Reading a minibinder interface on a LysM protein

The binder covers a helix and the following loop of a LysM peptidoglycan-binding domain-containing protein from Pseudonocardia, a surface mixing acidic, small polar and hydrophobic side chains.

Target: MMSAGAVVGLGSVAEAAGGATARSAVPAATAEVTVRTGDTMWDVARRSAPGVDVSAVVERIVADNGLSTVSLRPGQILRVPAG

Starting binder, three helices in 64 residues: MSDEEDEEIRRAIRIIIMLIERAIKKGASEEEIIRIVREFARDGPPEIAQIAEIIIREIKKAFS

The predicted pose of the binder on its target:
């Protein structure tokens, strides 16, 4: 079990986890999609860039859309990697 | 644990930290931030659930 203190510290976890990571499969281009009833963030990510590491796609979606939650509403417009 | 699983967990931690930081900047309450962490952990890798509980404990300490 990992220590939560090391995980939640101001900026330190983000820097440790965000070192030079290869994201070669995530497309740079984006498109807008509409959230459907019952969609999770992971559902949208899998649909938008099939065959790409889903967590990498989620990270991009959260970053690109300025999100503070992964909770989605039906009809919500998201900018997602187009692949 | 494989290198691929480690990378997935590392990404998940980066995502949750980004969500928390943004929620704080938007003035989210302690309760709202905890909800964000729990929702993230619900759909993510099982290992994140344990980490999410630890993160929630730290959030509660920070707001107390």
């Amino acid at each position: 079990m990992m220590s939560a203190g090391a995980v939640v510290g101001l900026g330190s976890v983000a820097e440790a986890a965000g070192g030079a990571t290869a994201r070669s499969a995530v497309p740079a281009a984006t498109a807008e999609v509409t959230v459907r009833t019952g969609d999770t963030m992971w559902d949208v990510a899998r649909r938008s860039a099939p065959g790409v590491d889903v967590s990498a796609v989620v990270e991009r979606i959260v970053a690109d859309n300025g999100l503070s939650t992964v909770s989605l509403r039906p009809g919500q417009i998201l900018r997602v990697p187009a692949g | 644990m494989s290198d691929e699983e480690d990378e997935e967990i590392r990404r998940a931690i980066r995502i949750i930290i980004m969500l928390i930081e943004r929620a704080i900047k938007k003035g989210a309450s302690e309760e709202e931030i905890i909800r964000i962490v729990r929702e993230f952990a619900r759909d993510g890798p099982p290992e994140i659930a344990q980490i999410a509980e630890i993160i929630i404990r730290e959030i509660k300490k920070a707001f107390s």

All structures and binding effects here are computed, and only experiments could confirm them. Each design is built on and compared with the template, the best binder so far. Substitutions are in the binder, and target residues are labelled as such.

Design 1. What does I16->L + R22->N + S64->A do? Only R22 has steady contacts, hydrogen bonding to the backbone of target V62, A63 and L67.

Prediction: The ranking holds, and the template stays. In a shifted pose, N22 keeps the bond to target L67, while binder R11 gains a salt bridge to target E59. Gains and losses may cancel.

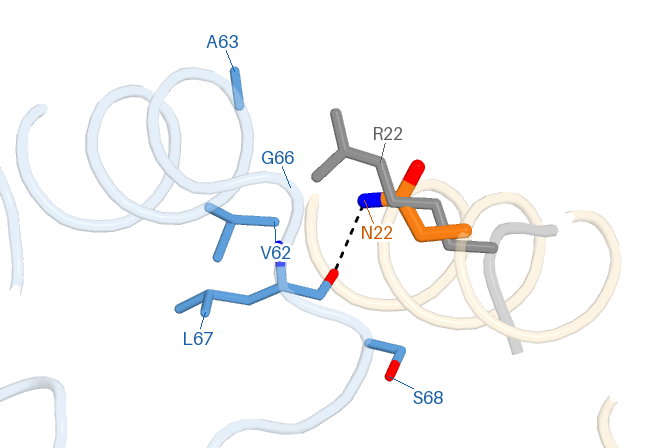
R22->N beside target V62, A63 and L67, with the old side chain gray, the new orange and target residues blue. These views use one predicted model apiece and draw its polar contacts as dashes; only those that persist from model to model count as bonds in the text.

Design 2. How does R11->E + A23->L + E39->K fare? R11 pairs with target D53, A23 grazes target S68, and E39 hydrogen bonds to target T69.

Prediction: A large loss, with no reliable pose. Glutamate may be repelled by target D53 and E59, though the substitutions cannot be separated.

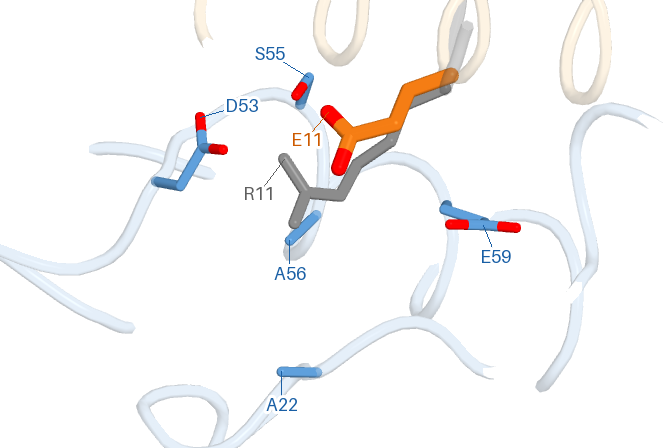
R11->E overlaid on the template's pose, near target D53 and E59.

Design 3. What follows from R14->I + E21->R + F40->Q + E58->D? R14 pairs with target E59, F40 rests on target W42 and V70, and E58 touches target A4. E21 has no steady partner.

Prediction: It underperforms in silico, and its placement is uncertain. Losing a salt bridge and an aromatic contact could both matter.

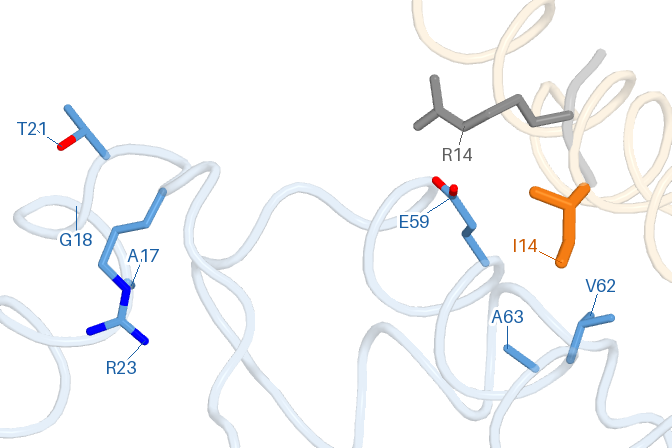
R14->I near target R23 and E59.

Design 4. What about R14->E + I15->L + L19->S + D43->M? Besides R14's salt bridge, I15 contacts target V58 and E59, L19 target V62, S68 and T69, and D43 target T40 and W42.

Prediction: It ranks far worse, without a dependable pose. Plausibly, glutamate repels target E59 and serine leaves hydrophobic surface uncovered.

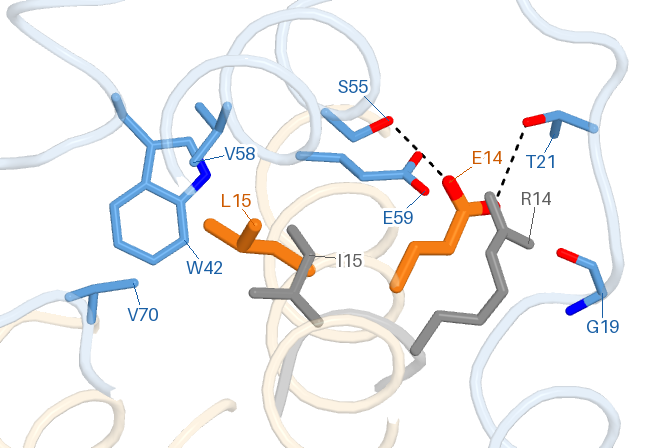
R14->E + I15->L near target V58 and E59.

Design 5. Does R10->A + I13->V matter? R10 only brushes target A17, and I13 has no lasting contact.

Prediction: The effect is neutral, and neither is kept. Neither new residue engages the target, suggesting both positions are peripheral.

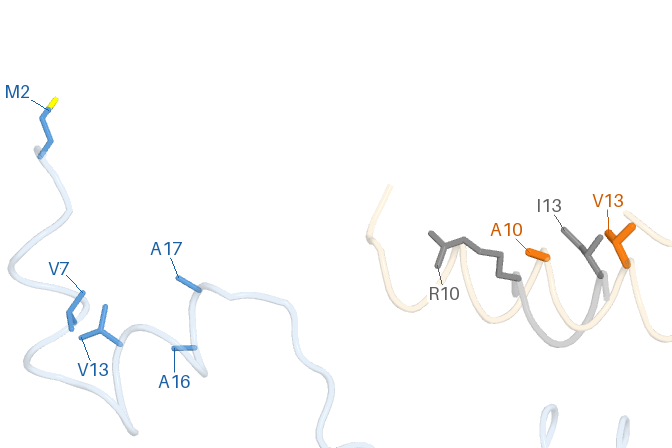
I13->V + R10->A with target V13, A16 and A17.

Design 6. What comes of E7->T + R14->D? E7 grazes target T21, and R14 pairs with target E59.

Prediction: Predicted affinity is lower, and the pose is uncertain. Since E7 touches so little, replacing the salt bridge with like charges is the likelier cause.

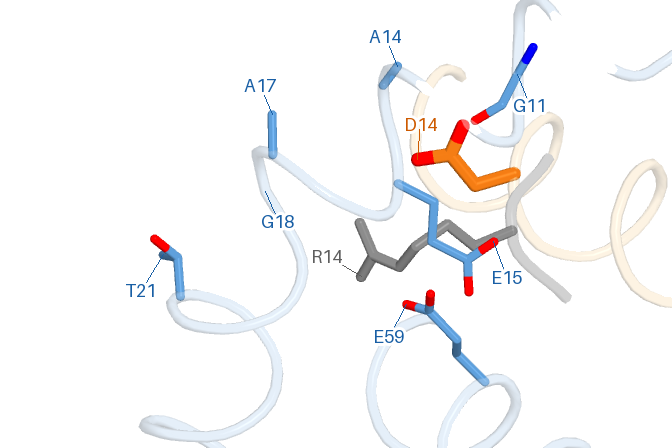
R14->D near target T21 and E59.

Design 7. How does L19->F + F40->Y + G44->E + I55->L compare? L19 lies against target V62, F40 and more faintly G44 meet target W42, and I55 touches target V7.

Prediction: The effect is strongly negative, with no trustworthy placement. A rigid ring may not fit leucine's space, but any of the substitutions could contribute.

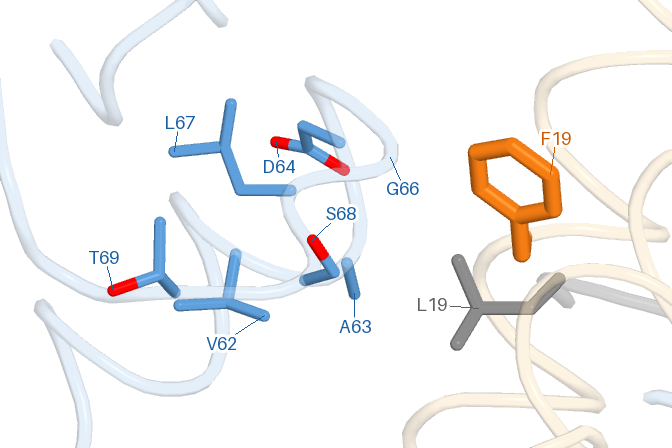
L19->F near target V62, S68 and T69.

Design 8. What does L19->Q + I54->Y + E58->Y bring? L19 covers target V62 and the adjoining loop, I54 has no steady partner, and E58 touches target A4.

Prediction: It ranks far worse and finds no convincing pose. Glutamine is near leucine's size, but its polar amide may suit this hydrophobic spot poorly.

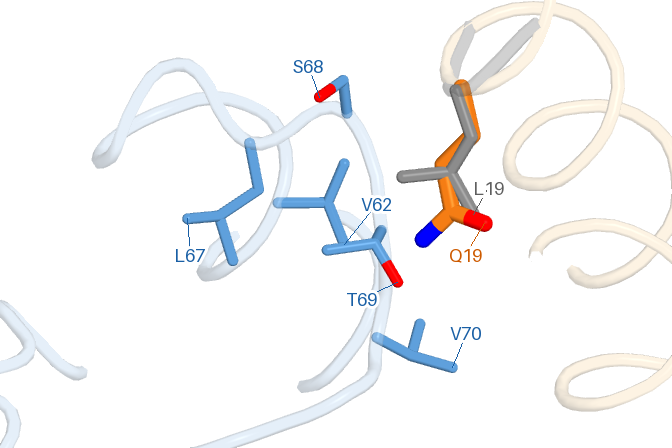
L19->Q overlaid on the template's pose, near target V62 and T69.

Design 9. What happens with R11->L + R14->F + L19->Y? The arginines pair with target D53 and E59, and L19 contacts target V62.

Prediction: A large loss, with the pose unresolved. Both salt bridges become impossible, and tyrosine may crowd the target loop.

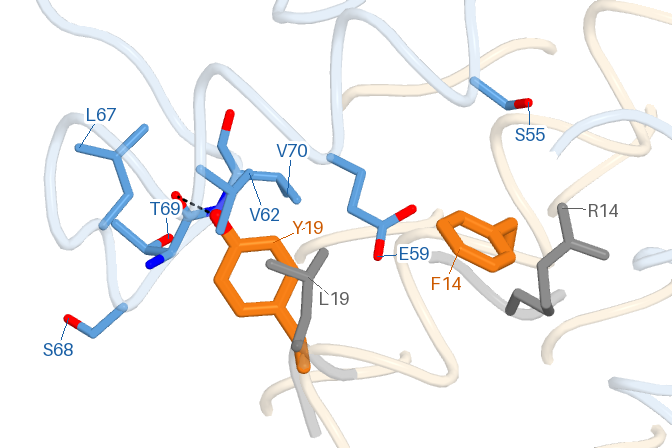
L19->Y + R14->F near target E59, V62 and T69.

Design 10. Does P46->E + I59->V make a difference? Both sit in the third helix, without steady target contacts.

Prediction: The ranking is about level, so the template stays. The pose shifts, but neither new residue engages the target.

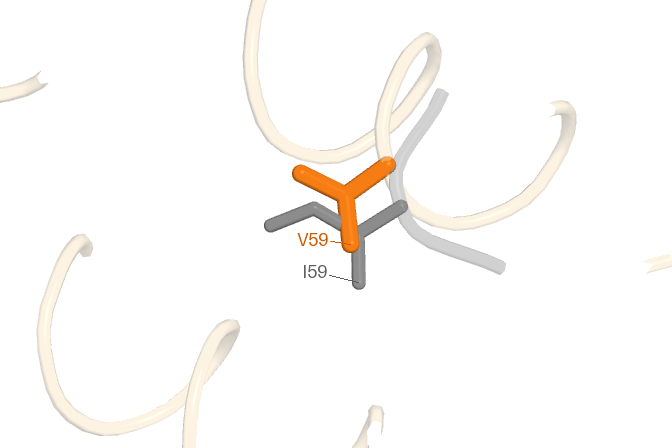
I59->V, with no target residue close enough to draw.

Design 11. And R10->A + I54->K? R10 grazes target A17, while I54 has no regular partner.

Prediction: There is no appreciable change, and neither is adopted. The new residues make no steady contact, which probably explains the tolerance.

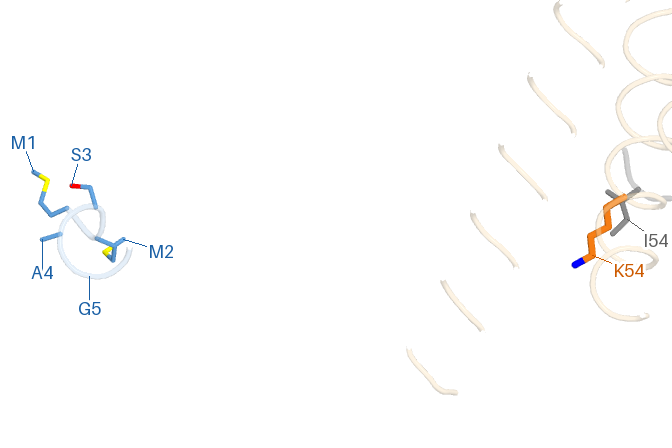
I54->K with target M1 through G5.

Design 12. What is the effect of L19->A + E39->K? L19 nestles against target V62, S68 and T69, and E39 hydrogen bonds to target T69.

Prediction: It underperforms badly in silico, with no reliable pose. Alanine may leave a gap, although E39->K also appears in design 2 and could share responsibility.

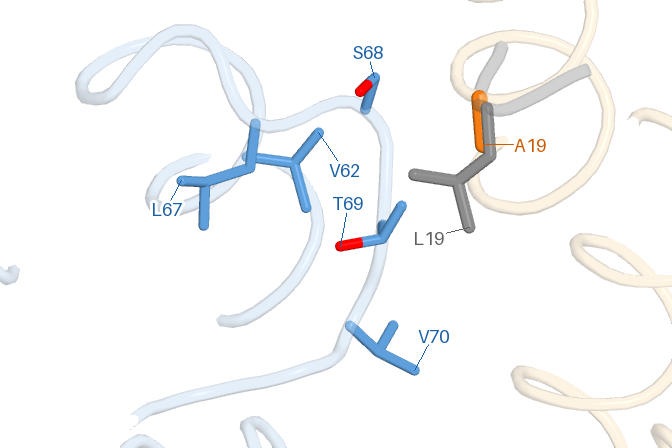
L19->A near target V62, T69 and V70.

Design 13. How does E7->R + A12->L + E21->G + R22->N fare? E7 grazes target T21, A12 and E21 lack steady contacts, and R22 bonds to the target backbone.

Prediction: A large gain, making this the template. The pose shifts, with N22 bonding to the backbone of target L67, and R7 and L12 brushing target R23 and S55, respectively. Binder L19 adds target L67 and V70, and binder R11 pairs with target E59. Design 1 includes R22->N without a gain, so the other substitutions probably contribute, perhaps by making the binder less negative beside an acidic surface.

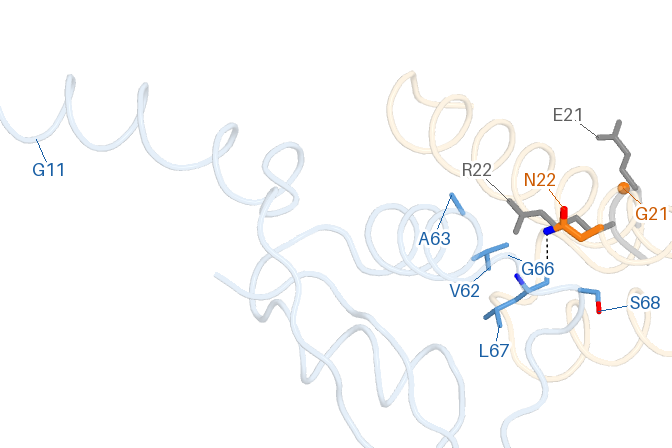
R22->N + E21->G near target V62, G66 and L67.

Design 14. What does I20->V + G44->M do? I20 has no steady contact, and G44, in a loop, only skims target W42.

Prediction: It outperforms the template in silico and replaces it, despite losing some contacts elsewhere. M44 now lies against target W42, while V20 stays out of contact. Flexible, nonpolar methionine suits an aromatic ring and is the likelier contributor.

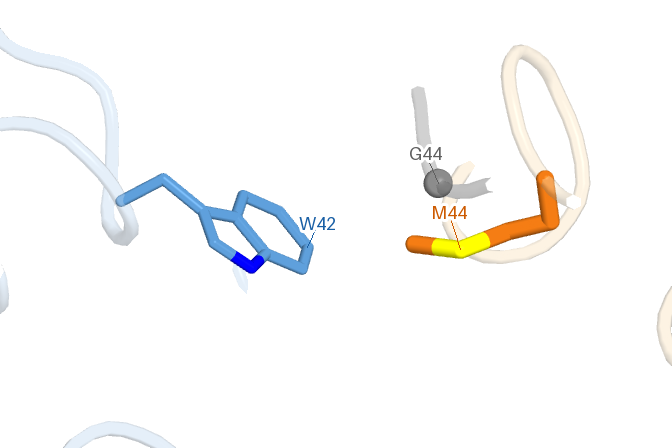
G44->M beside target W42, with the old binder overlaid on the new pose.

Design 15. What about I15->N + M18->I + N22->S + I36->L? I15 contacts target V58 and E59, M18 target V62 and A63, N22 the backbone of target L67, and I36 target S68.

Prediction: Predicted affinity is much lower, and no dependable pose emerges. Asparagine may spoil hydrophobic packing, and serine may be too short to reach the backbone.

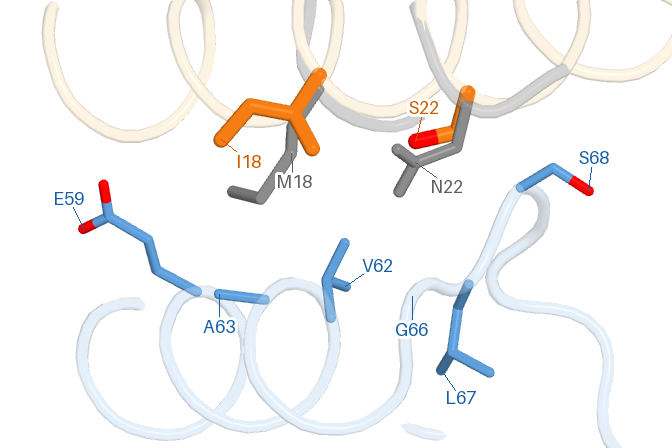
N22->S + M18->I overlaid on the template's pose, near target V62 and L67.

Design 16. How does R7->N + I15->V + E39->D compare? R7 sits near the like charge of target R23, I15 contacts target V58 and E59, and E39 now hydrogen bonds to target S71.

Prediction: The effect is negative. The pose shifts, V15 keeps the same partners, and N7 and D39 make no steady contact. Binder E4 gains a salt bridge to target R23, but binder E8 loses its bond to target S55. Lost hydrogen bonds and a smaller side chain at 15 may explain the decline.

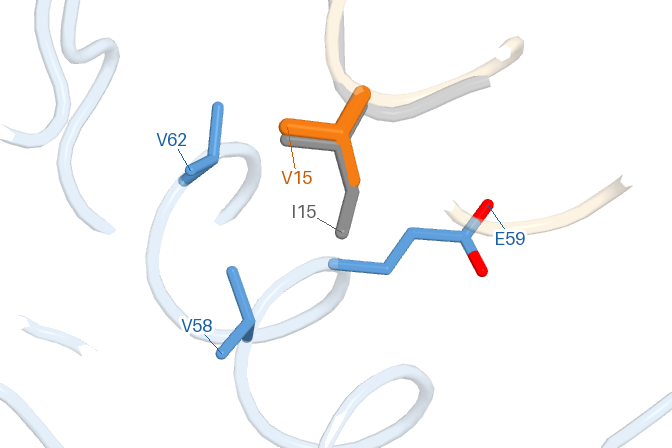
I15->V near target V58, E59 and V62, with the old binder overlaid on the new pose.

Design 17. What comes of R11->I + I16->L + A28->K? R11 pairs with target D53 and hydrogen bonds to target S55. I16 and A28 have no steady partners.

Prediction: It ranks better and becomes the template. I11 rests on target S55, A56 and E59, K28 grazes target S68, and L16 stays clear. Nonpolar packing may compensate for the lost salt bridge, but the contacts do not single out a cause.

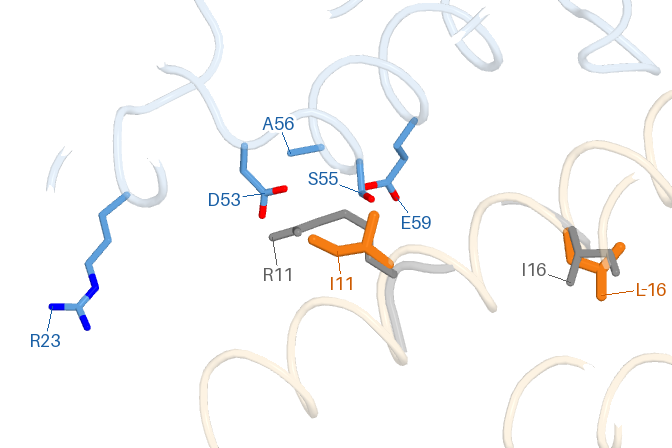
R11->I + I16->L near target D53, S55, A56 and E59.

Design 18. What follows from I11->R + L12->Y? I11 contacts target S55, A56 and E59, and L12 brushes target S55.

Prediction: A loss. R11 bonds to target S55 and E59, and Y12 meets target W42 and S55, but binder R14 stops packing against target E59. The bulkier pair may disturb the fit despite the new contacts.

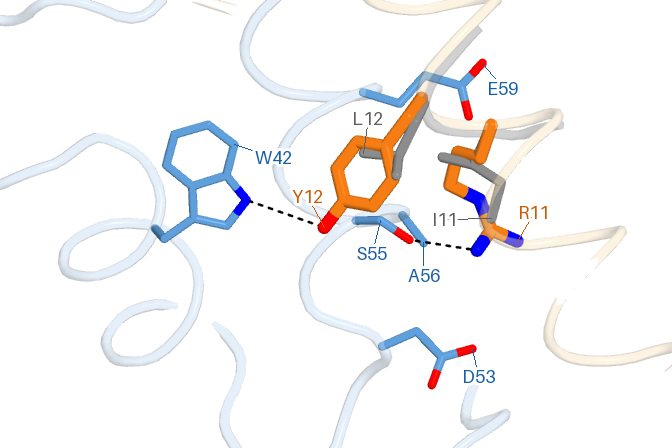
I11->R + L12->Y near target W42, S55 and E59.

Design 19. What does I11->R + P46->E do? I11 lies on the target helix around A56, and P46 has no steady contact.

Prediction: It ranks about the same, and the template stays. R11 pairs with target D53 and E59, binder R14 again loses its packing, and E46 makes no steady contact. Arginine and isoleucine thus seem comparable, pointing to L12->Y in design 18's loss and leaving design 17's gain unassigned.

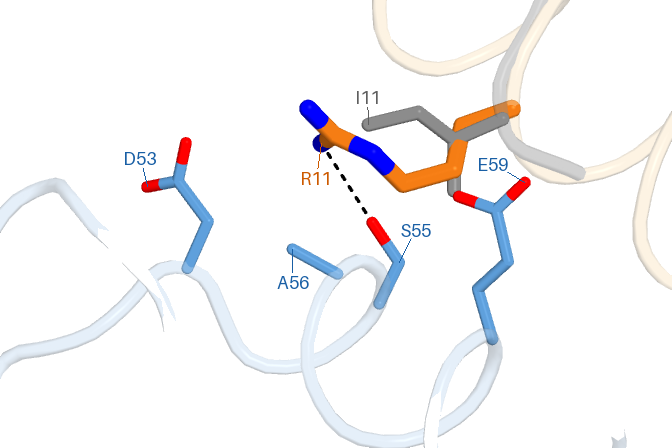
I11->R near target D53, S55, A56 and E59.

The best overall is design 17, which carries the substitutions of designs 13, 14 and 17. It ranks far better than the start, with a confidently modelled interface.

Final binder: MSDEEDREIRILIRILIMLVGNAIKKGKSEEEIIRIVREFARDMPPEIAQIAEIIIREIKKAFS

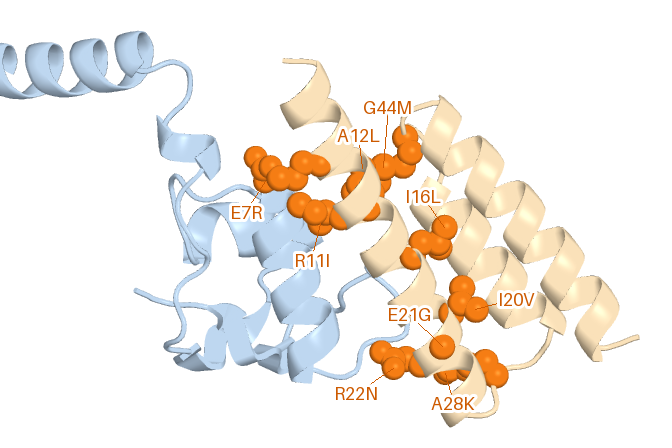
The final complex, with the target pale blue, the binder pale orange and side chains differing from the start as orange spheres.

The predictions favor a first helix with a hydrophobic center: I15, M18 and L19 covering target V58, V62, A63 and V70. Charged partners flank it, with binder R14 pairing with target E59, R7 with target D53, and E4 with target R23. Position 11 accepts isoleucine or arginine. At 22, asparagine or arginine can hydrogen bond to the target loop's backbone. Beyond this helix, the favored design places nonpolar I36, F40 and M44 against target S68, V70 and W42, respectively.

The predictions argue against acids at binder positions 11 and 14, tyrosine at 12, smaller or polar residues at 15, and lysine at 39. Every design replacing L19, whether with a small, polar or aromatic residue, ranks far worse, and every design replacing R14 also loses ground. Because these substitutions come in combination, each individual preference remains an inference.